Client: My target is a winged helix-turn-helix domain-containing protein from a Chloroflexota bacterium: MAVVAELQEQIMDALGDGEQKTKPQLAKEIPGLSGAHLASALRVLKREGRIIVGSDGSKRVYRLPGATRG

My starting nanobody is: EVQLLESGGGEVQPGGSLRLSCAASGFTISESILSWYRQAPGKQREWVSVIFPEYKPYYAESVKGRFTISRDNAKNTLYLQMSSLRAEDTAVYYCAKIDADSPNPDYPYWGQGTLVTVKP

Modelled complex:
Amino acid sequence: MAVVAELQEQIMDALGDGEQKTKPQLAKEIPGLSGAHLASALRVLKREGRIIVGSDGSKRVYRLPGATRG
Amino acid sequence: EVQLLESGGGEVQPGGSLRLSCAASGFTISESILSWYRQAPGKQREWVSVIFPEYKPYYAESVKGRFTISRDNAKNTLYLQMSSLRAEDTAVYYCAKIDADSPNPDYPYWGQGTLVTVKP
Repeated sequence: MAVVAELQEQIMDALGDGEQKTKPQLAKEIPGLSGAHLASALRVLKREGRIIVGSDGSKRVYRLPGATRG
Repeated sequence: EVQLLESGGGEVQPGGSLRLSCAASGFTISESILSWYRQAPGKQREWVSVIFPEYKPYYAESVKGRFTISRDNAKNTLYLQMSSLRAEDTAVYYCAKIDADSPNPDYPYWGQGTLVTVKP
């Protein structure tokens, strides 16, 4: 729980500038992060409504609710 | 019915401060994701800040350190405290309710807006 909450906060902070980001971009901003842990945390954040999943061309992107689109 | 009504806009000198209010009805702001946006003439609406029920708020880089989003749950009202205002902050400011469970989470509920003019 505490480790998952810390990763969730790190993801939210990485998205906190309001820019949409791909999974590789998020991984670069969060040191020591495994891809499996990142994917799992993104699923939880999406389920909880804390992030929005979209697309930029063929790439899946993640962003804060409200950021970049109004 | 979800309704949002912004107020508190006006004219202010550079370096000045202003507090915007957003009175909400039809939902409980303490349980909602709420955001401020702004739209300057001839420009796209841009995100300013977002606040979550139980988490810290986030800010666009252009306003970080100068603007503070907050809520008063007893009054069901969202606020944007703006300080160190600059000419580029001139815009119509909108509050918005974001419904992450809706079919269209990219299209929040909008208020009518309140104009902030920072004089040159």

Where does it sit?

Consultant: Over the target's Leu64–Gly66 loop and neighbouring helices. Binder Ile33, Phe52 and Ile98 surround target Pro65, while framework Tyr37 and Trp47 meet target Gly66. Binder Lys56 pairs with target Glu9 and Asp13, and binder Asp106 with target Arg63. All structures and outcomes here are computed, with nothing measured experimentally.

Client: What about phenylalanine in place of Ile33, tyrosine in place of Phe52, histidine in place of Lys56 and threonine in place of Ala100?

Consultant: Predicted binding is much weaker. Both larger aromatics still meet target Pro65, but His56 offers only packing and a hydrogen bond where lysine made two salt bridges. Losing that charge may outweigh the added packing.

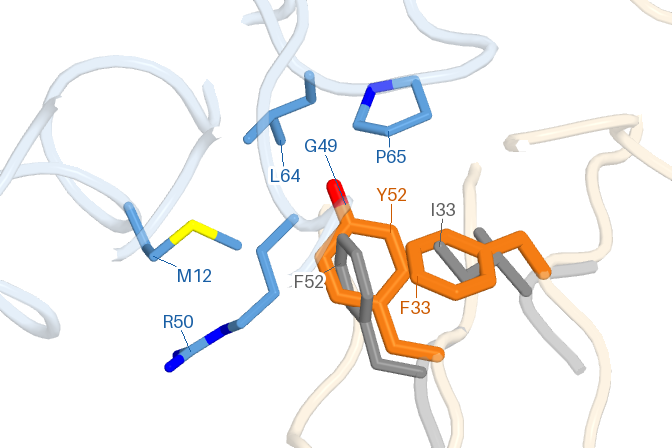
Tyrosine in place of Phe52 and phenylalanine in place of Ile33 near target Pro65, with old side chains gray, new ones orange and target residues blue. Only one of the repeated predictions is pictured each time, with dashes for its possible hydrogen bonds; the text goes by what most predictions agree on, which may be fewer bonds.

Client: And valine in place of both Phe52 and Tyr55, phenylalanine in place of Tyr58 and glycine in place of Asp106?

Consultant: A predicted loss. Without its hydroxyl, position 58 keeps target Met12 and Leu64 but cannot hydrogen-bond to Asp13. The salt bridge to target Arg63 also disappears; either could contribute.

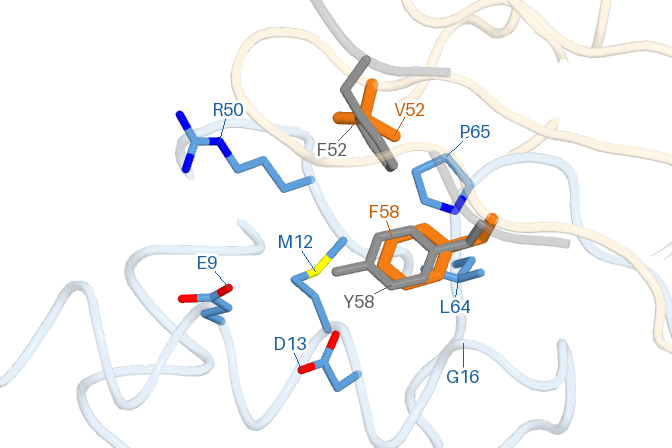
Phenylalanine in place of Tyr58 and valine in place of Phe52, near target Met12 and Asp13.

Client: Tryptophan in place of Ile33, isoleucine in place of Val50, phenylalanine in place of Tyr55 and glycine in place of Asp106?

Consultant: This candidate is far less likely to bind, by the model. Position 33 leaves target Pro65 for Gly49, and target Arg63 loses its partner. New packing from Ile50 and Phe55 apparently cannot compensate.

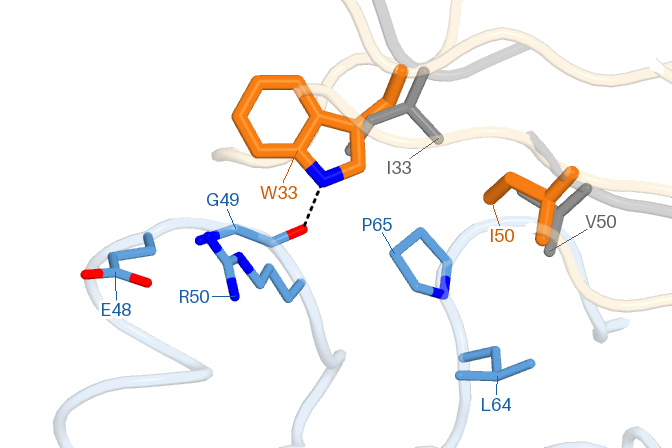
Tryptophan in place of Ile33 and isoleucine in place of Val50, near target Gly49 and Pro65.

Client: Asparagine in place of Ser32, glycine in place of Glu54, aspartate in place of Asn104 and arginine in place of Tyr107?

Consultant: Together they are predicted to be deleterious. None consistently touches the target before or after, so contacts don't explain it.

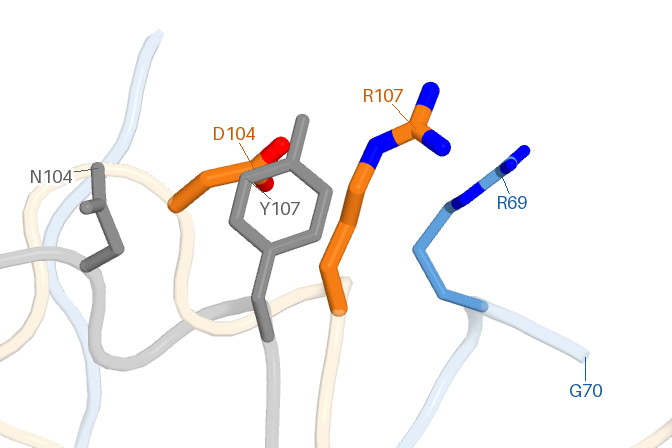
Arginine in place of Tyr107 and aspartate in place of Asn104, with target Arg69 and Gly70.

Client: How about isoleucine in place of Val50, threonine in place of Tyr55, alanine in place of Pro105 and glycine in place of Asp106?

Consultant: Predicted binding is weaker. Ile50 reaches target Pro65, but the smaller residues at 55 and 105 only graze target Arg50 and Ile52, and glycine again sacrifices the salt bridge.

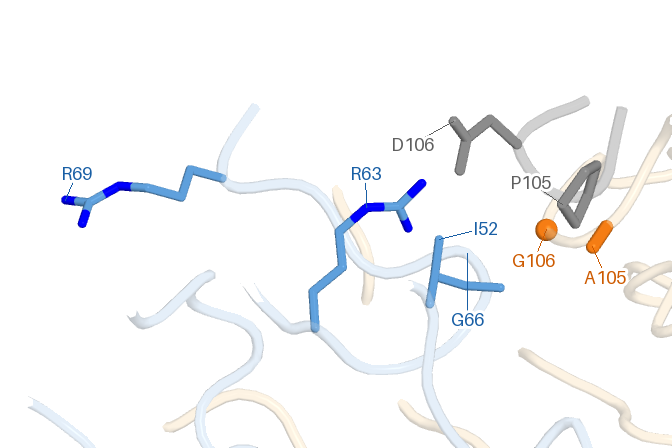
Glycine in place of Asp106 and alanine in place of Pro105, near target Ile52 and Arg63.

Client: Serine in place of Phe52, arginine in place of Tyr55, phenylalanine in place of Tyr58 and threonine in place of Asp106?

Consultant: A large predicted loss. The nanobody has no reliable placement, so new contacts are unknown. Removing the ring against target Met12 and Pro65, along with two polar anchors, is a plausible cause.

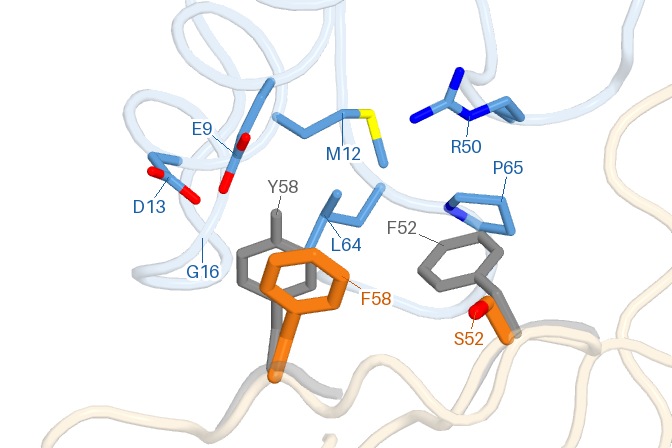
Phenylalanine in place of Tyr58 and serine in place of Phe52, overlaid on the reference pose near target Met12 and Pro65.

Client: Glycine in place of Ile33, valine in place of Ile98, threonine in place of Asp106 and leucine in place of Pro108?

Consultant: These substitutions are predicted to destabilize the complex greatly, and its arrangement is uncertain. Shrinking both isoleucines may uncover target Pro65, while threonine offers target Arg63 no charge.

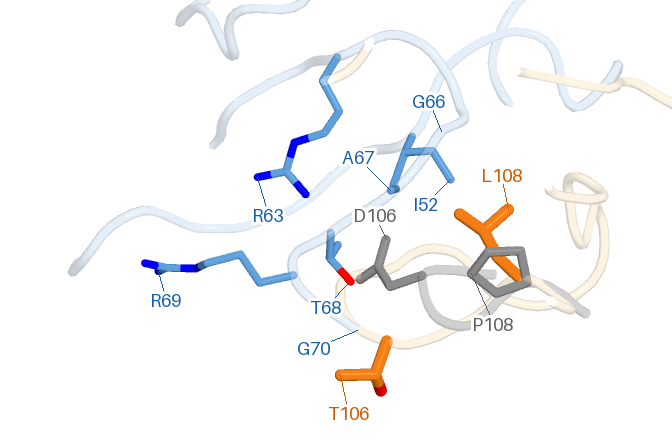
Threonine in place of Asp106 and leucine in place of Pro108, with target Arg63 and Gly66.

Client: Glycine in place of Phe52, arginine in place of Tyr58, isoleucine in place of Asp106 and asparagine in place of Pro108?

Consultant: Binding is far less likely, by the model, with no trustworthy geometry. Both rings that lay against target Met12 are gone, as is the acid facing target Arg63, which probably matters.

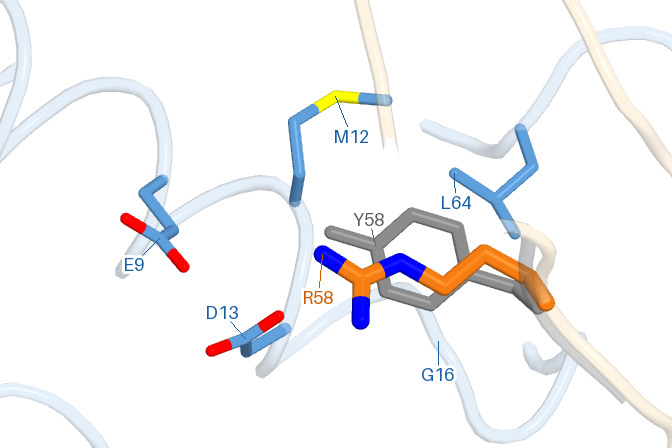
Arginine in place of Tyr58, overlaid on the reference pose near target Met12 and Asp13.

Client: Aspartate in place of Glu31, asparagine in place of Ser32, valine in place of Ala100 and glutamate in place of Pro105?

Consultant: A predicted gain, and this candidate becomes the reference. Alanine touched target Gly49; the branched valine reaches the nonpolar target Ile52 and Pro65. Binder Pro103 and Asn104 gain hydrogen bonds to the backbone of target Val53, although position 105 loosens against target Ile52. Positions 31 and 32 make no lasting contact. A better-seated CDR3 loop seems likely, but no substitution is isolated.

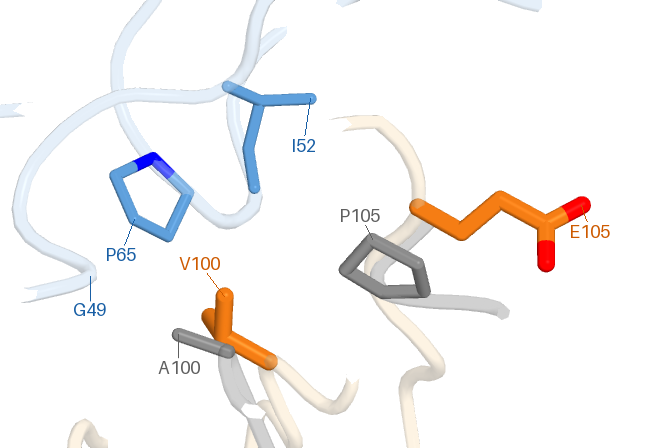
Valine in place of Ala100 and glutamate in place of Pro105, near target Ile52 and Pro65.

Client: Asparagine in place of Tyr55, histidine in place of Lys56 and phenylalanine in place of both Ile98 and Asn104?

Consultant: Predicted binding is much weaker than the new reference's, with no dependable pose. Lysine's salt bridges are probably forfeited, and a ring at 98 may crowd target Pro65 and Gly66.

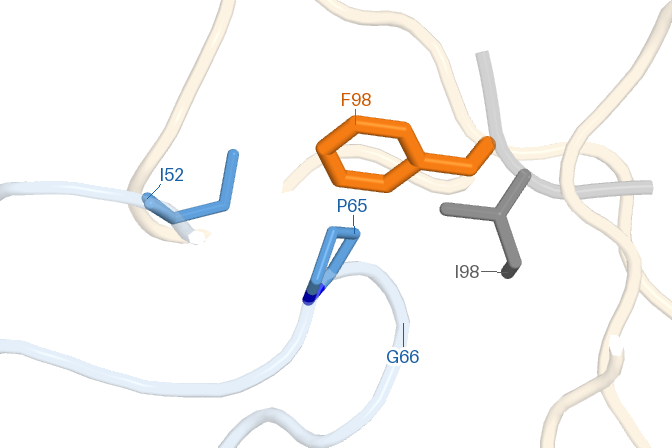
Phenylalanine in place of Ile98, with target Pro65 and Gly66.

Client: Methionine in place of Leu34, proline in place of Ser102, glutamate in place of Asp106 and lysine in place of Pro108?

Consultant: The set is predicted to be beneficial, and all four enter the reference. Glutamate keeps aspartate's contacts in the previous reference: target Ile52, Arg63 and the Gly66 backbone. Binder Tyr55, Val100 and Asn104 gain packing against target Met12, Gly49 and Lys46 respectively, while binder Pro103 loses its contacts. Proline might stiffen the loop, but individual contributions remain unclear.

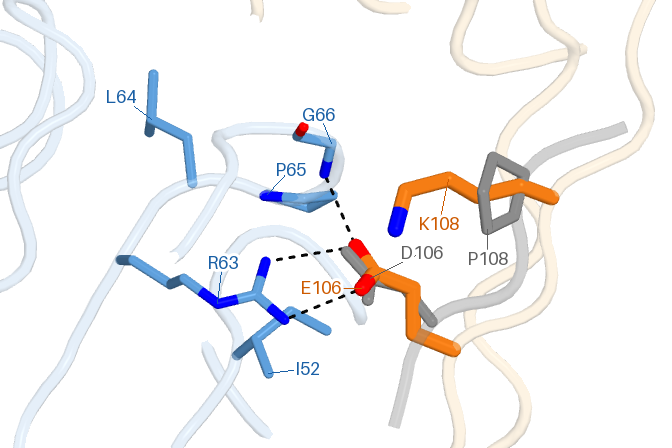
Glutamate in place of Asp106 and lysine in place of Pro108, near target Arg63 and Gly66.

Client: What about leucine in place of Val50, threonine in place of Lys56, phenylalanine in place of Tyr59 and aspartate in place of Glu106?

Consultant: That is a predicted loss. Either acid at 106 makes the same contacts. The likelier cause lies at the target's acidic helix, where Thr56 loses both salt bridges and binder Tyr58 releases target Asp13.

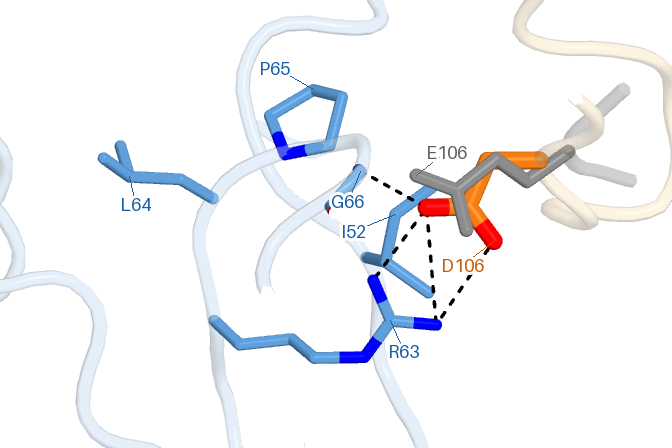
Aspartate in place of Glu106, near target Ile52 and Arg63.

Client: Valine in place of both Phe52 and Ile98, aspartate in place of Tyr55 and glutamate in place of Lys56?

Consultant: They are predicted to be strongly deleterious. Asp55 gains a salt bridge to target Arg50, but Glu56 puts negative charge beside target Asp13, probably repelling it. The valines also cover less, with 52 losing target Met12 and 98 losing target Pro65.

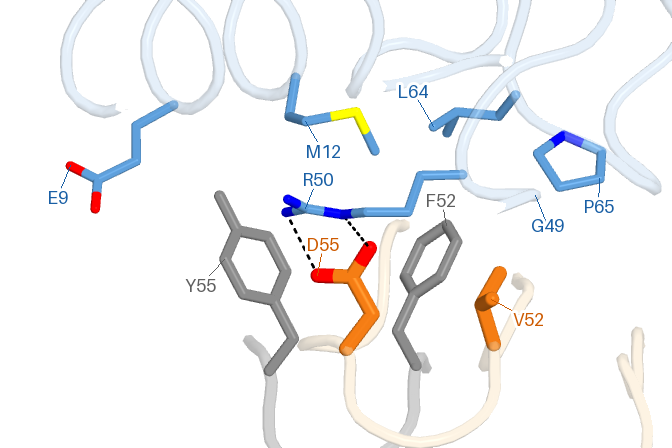
Valine in place of Phe52 and aspartate in place of Tyr55, near target Met12 and Arg50.

Client: Arginine in place of Ile33, leucine in place of Phe52, isoleucine in place of Val100 and threonine in place of Glu106?

Consultant: Predicted binding is far weaker. Arg33 hydrogen-bonds to the backbone of target Gly49, but Leu52 abandons target Met12 and Pro65 for Arg50. Threonine loses the salt bridge and binder Asn104 leaves target Val53, suggesting a loosened CDR3.

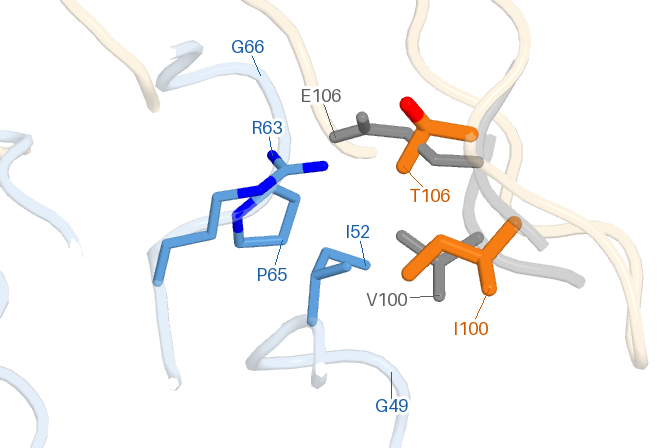
Isoleucine in place of Val100 and threonine in place of Glu106, near target Ile52 and Arg63.

Client: Phenylalanine in place of Ile33, leucine in place of both Phe52 and Asn104, and valine in place of Tyr58?

Consultant: The predicted loss is large. Leu52 merely brushes target Met12, Val58 falls short of target Met12 and Asp13, and Leu104 loses the hydrogen bond to target Val53. New hydrogen bonds elsewhere seem insufficient.

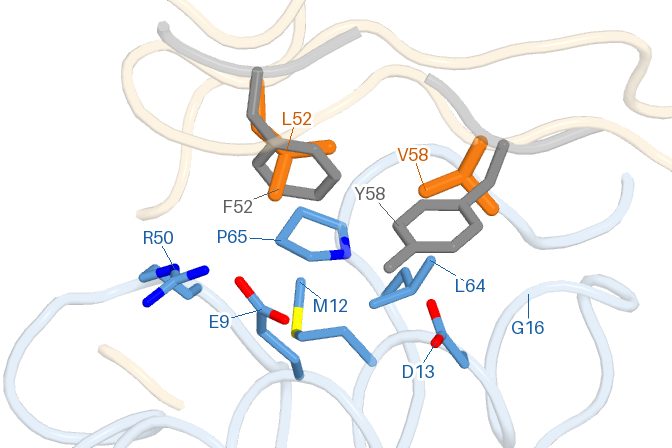
Valine in place of Tyr58 and leucine in place of Phe52, near target Met12 and Asp13.

Client: Glycine in place of Tyr55, proline in place of Val100 and aspartate in place of both Asn104 and Glu106?

Consultant: This candidate is predicted to destabilize the complex. Asp104 trades the hydrogen bond to target Val53 for a salt bridge with target Lys46. Positions 55 and 100 lose target Met12 and Ile52 respectively, so reduced nonpolar contact may contribute.

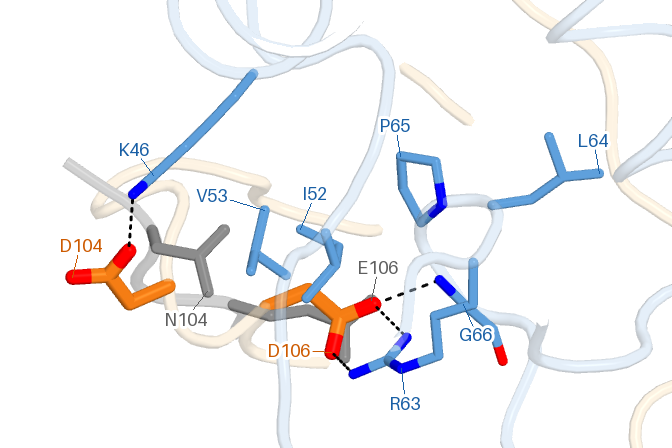
Aspartate in place of both Glu106 and Asn104, near target Lys46, Val53 and Arg63.

Client: Which design is best overall?

Consultant: The one carrying Asp31, Asn32, Met34, Val100, Pro102, Glu105, Glu106 and Lys108. Its predicted binding is much stronger than the starting nanobody's, with a confidently modelled interface: EVQLLESGGGEVQPGGSLRLSCAASGFTISDNIMSWYRQAPGKQREWVSVIFPEYKPYYAESVKGRFTISRDNAKNTLYLQMSSLRAEDTAVYYCAKIDVDPPNEEYKYWGQGTLVTVKP

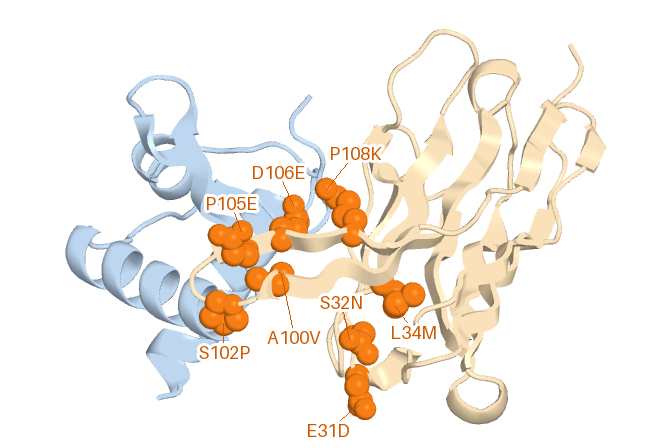
The final complex, with target pale blue, binder pale orange and side chains that differ from the start as orange spheres.

Client: What does this target want from a binder?

Consultant: The predictions favor nonpolar cover for target Pro65, from binder Ile33, Phe52, Ile98 and Val100, with framework Tyr37 and Trp47 alongside. They favor aromatics at 52, 55 and 58 against target Met12, including Tyr58's hydroxyl for target Asp13. Around that core, they prefer lysine at 56 for target Glu9 and Asp13, an acid at 106 for target Arg63, and asparagine at 104 for the backbone of target Val53.

Because substitutions come in groups, these preferences are inferences. The predictions argue against shrinking the aromatics, putting bulky residues or glycine at 33, neutralizing 56 or 106, and placing an acid against the target's acidic helix.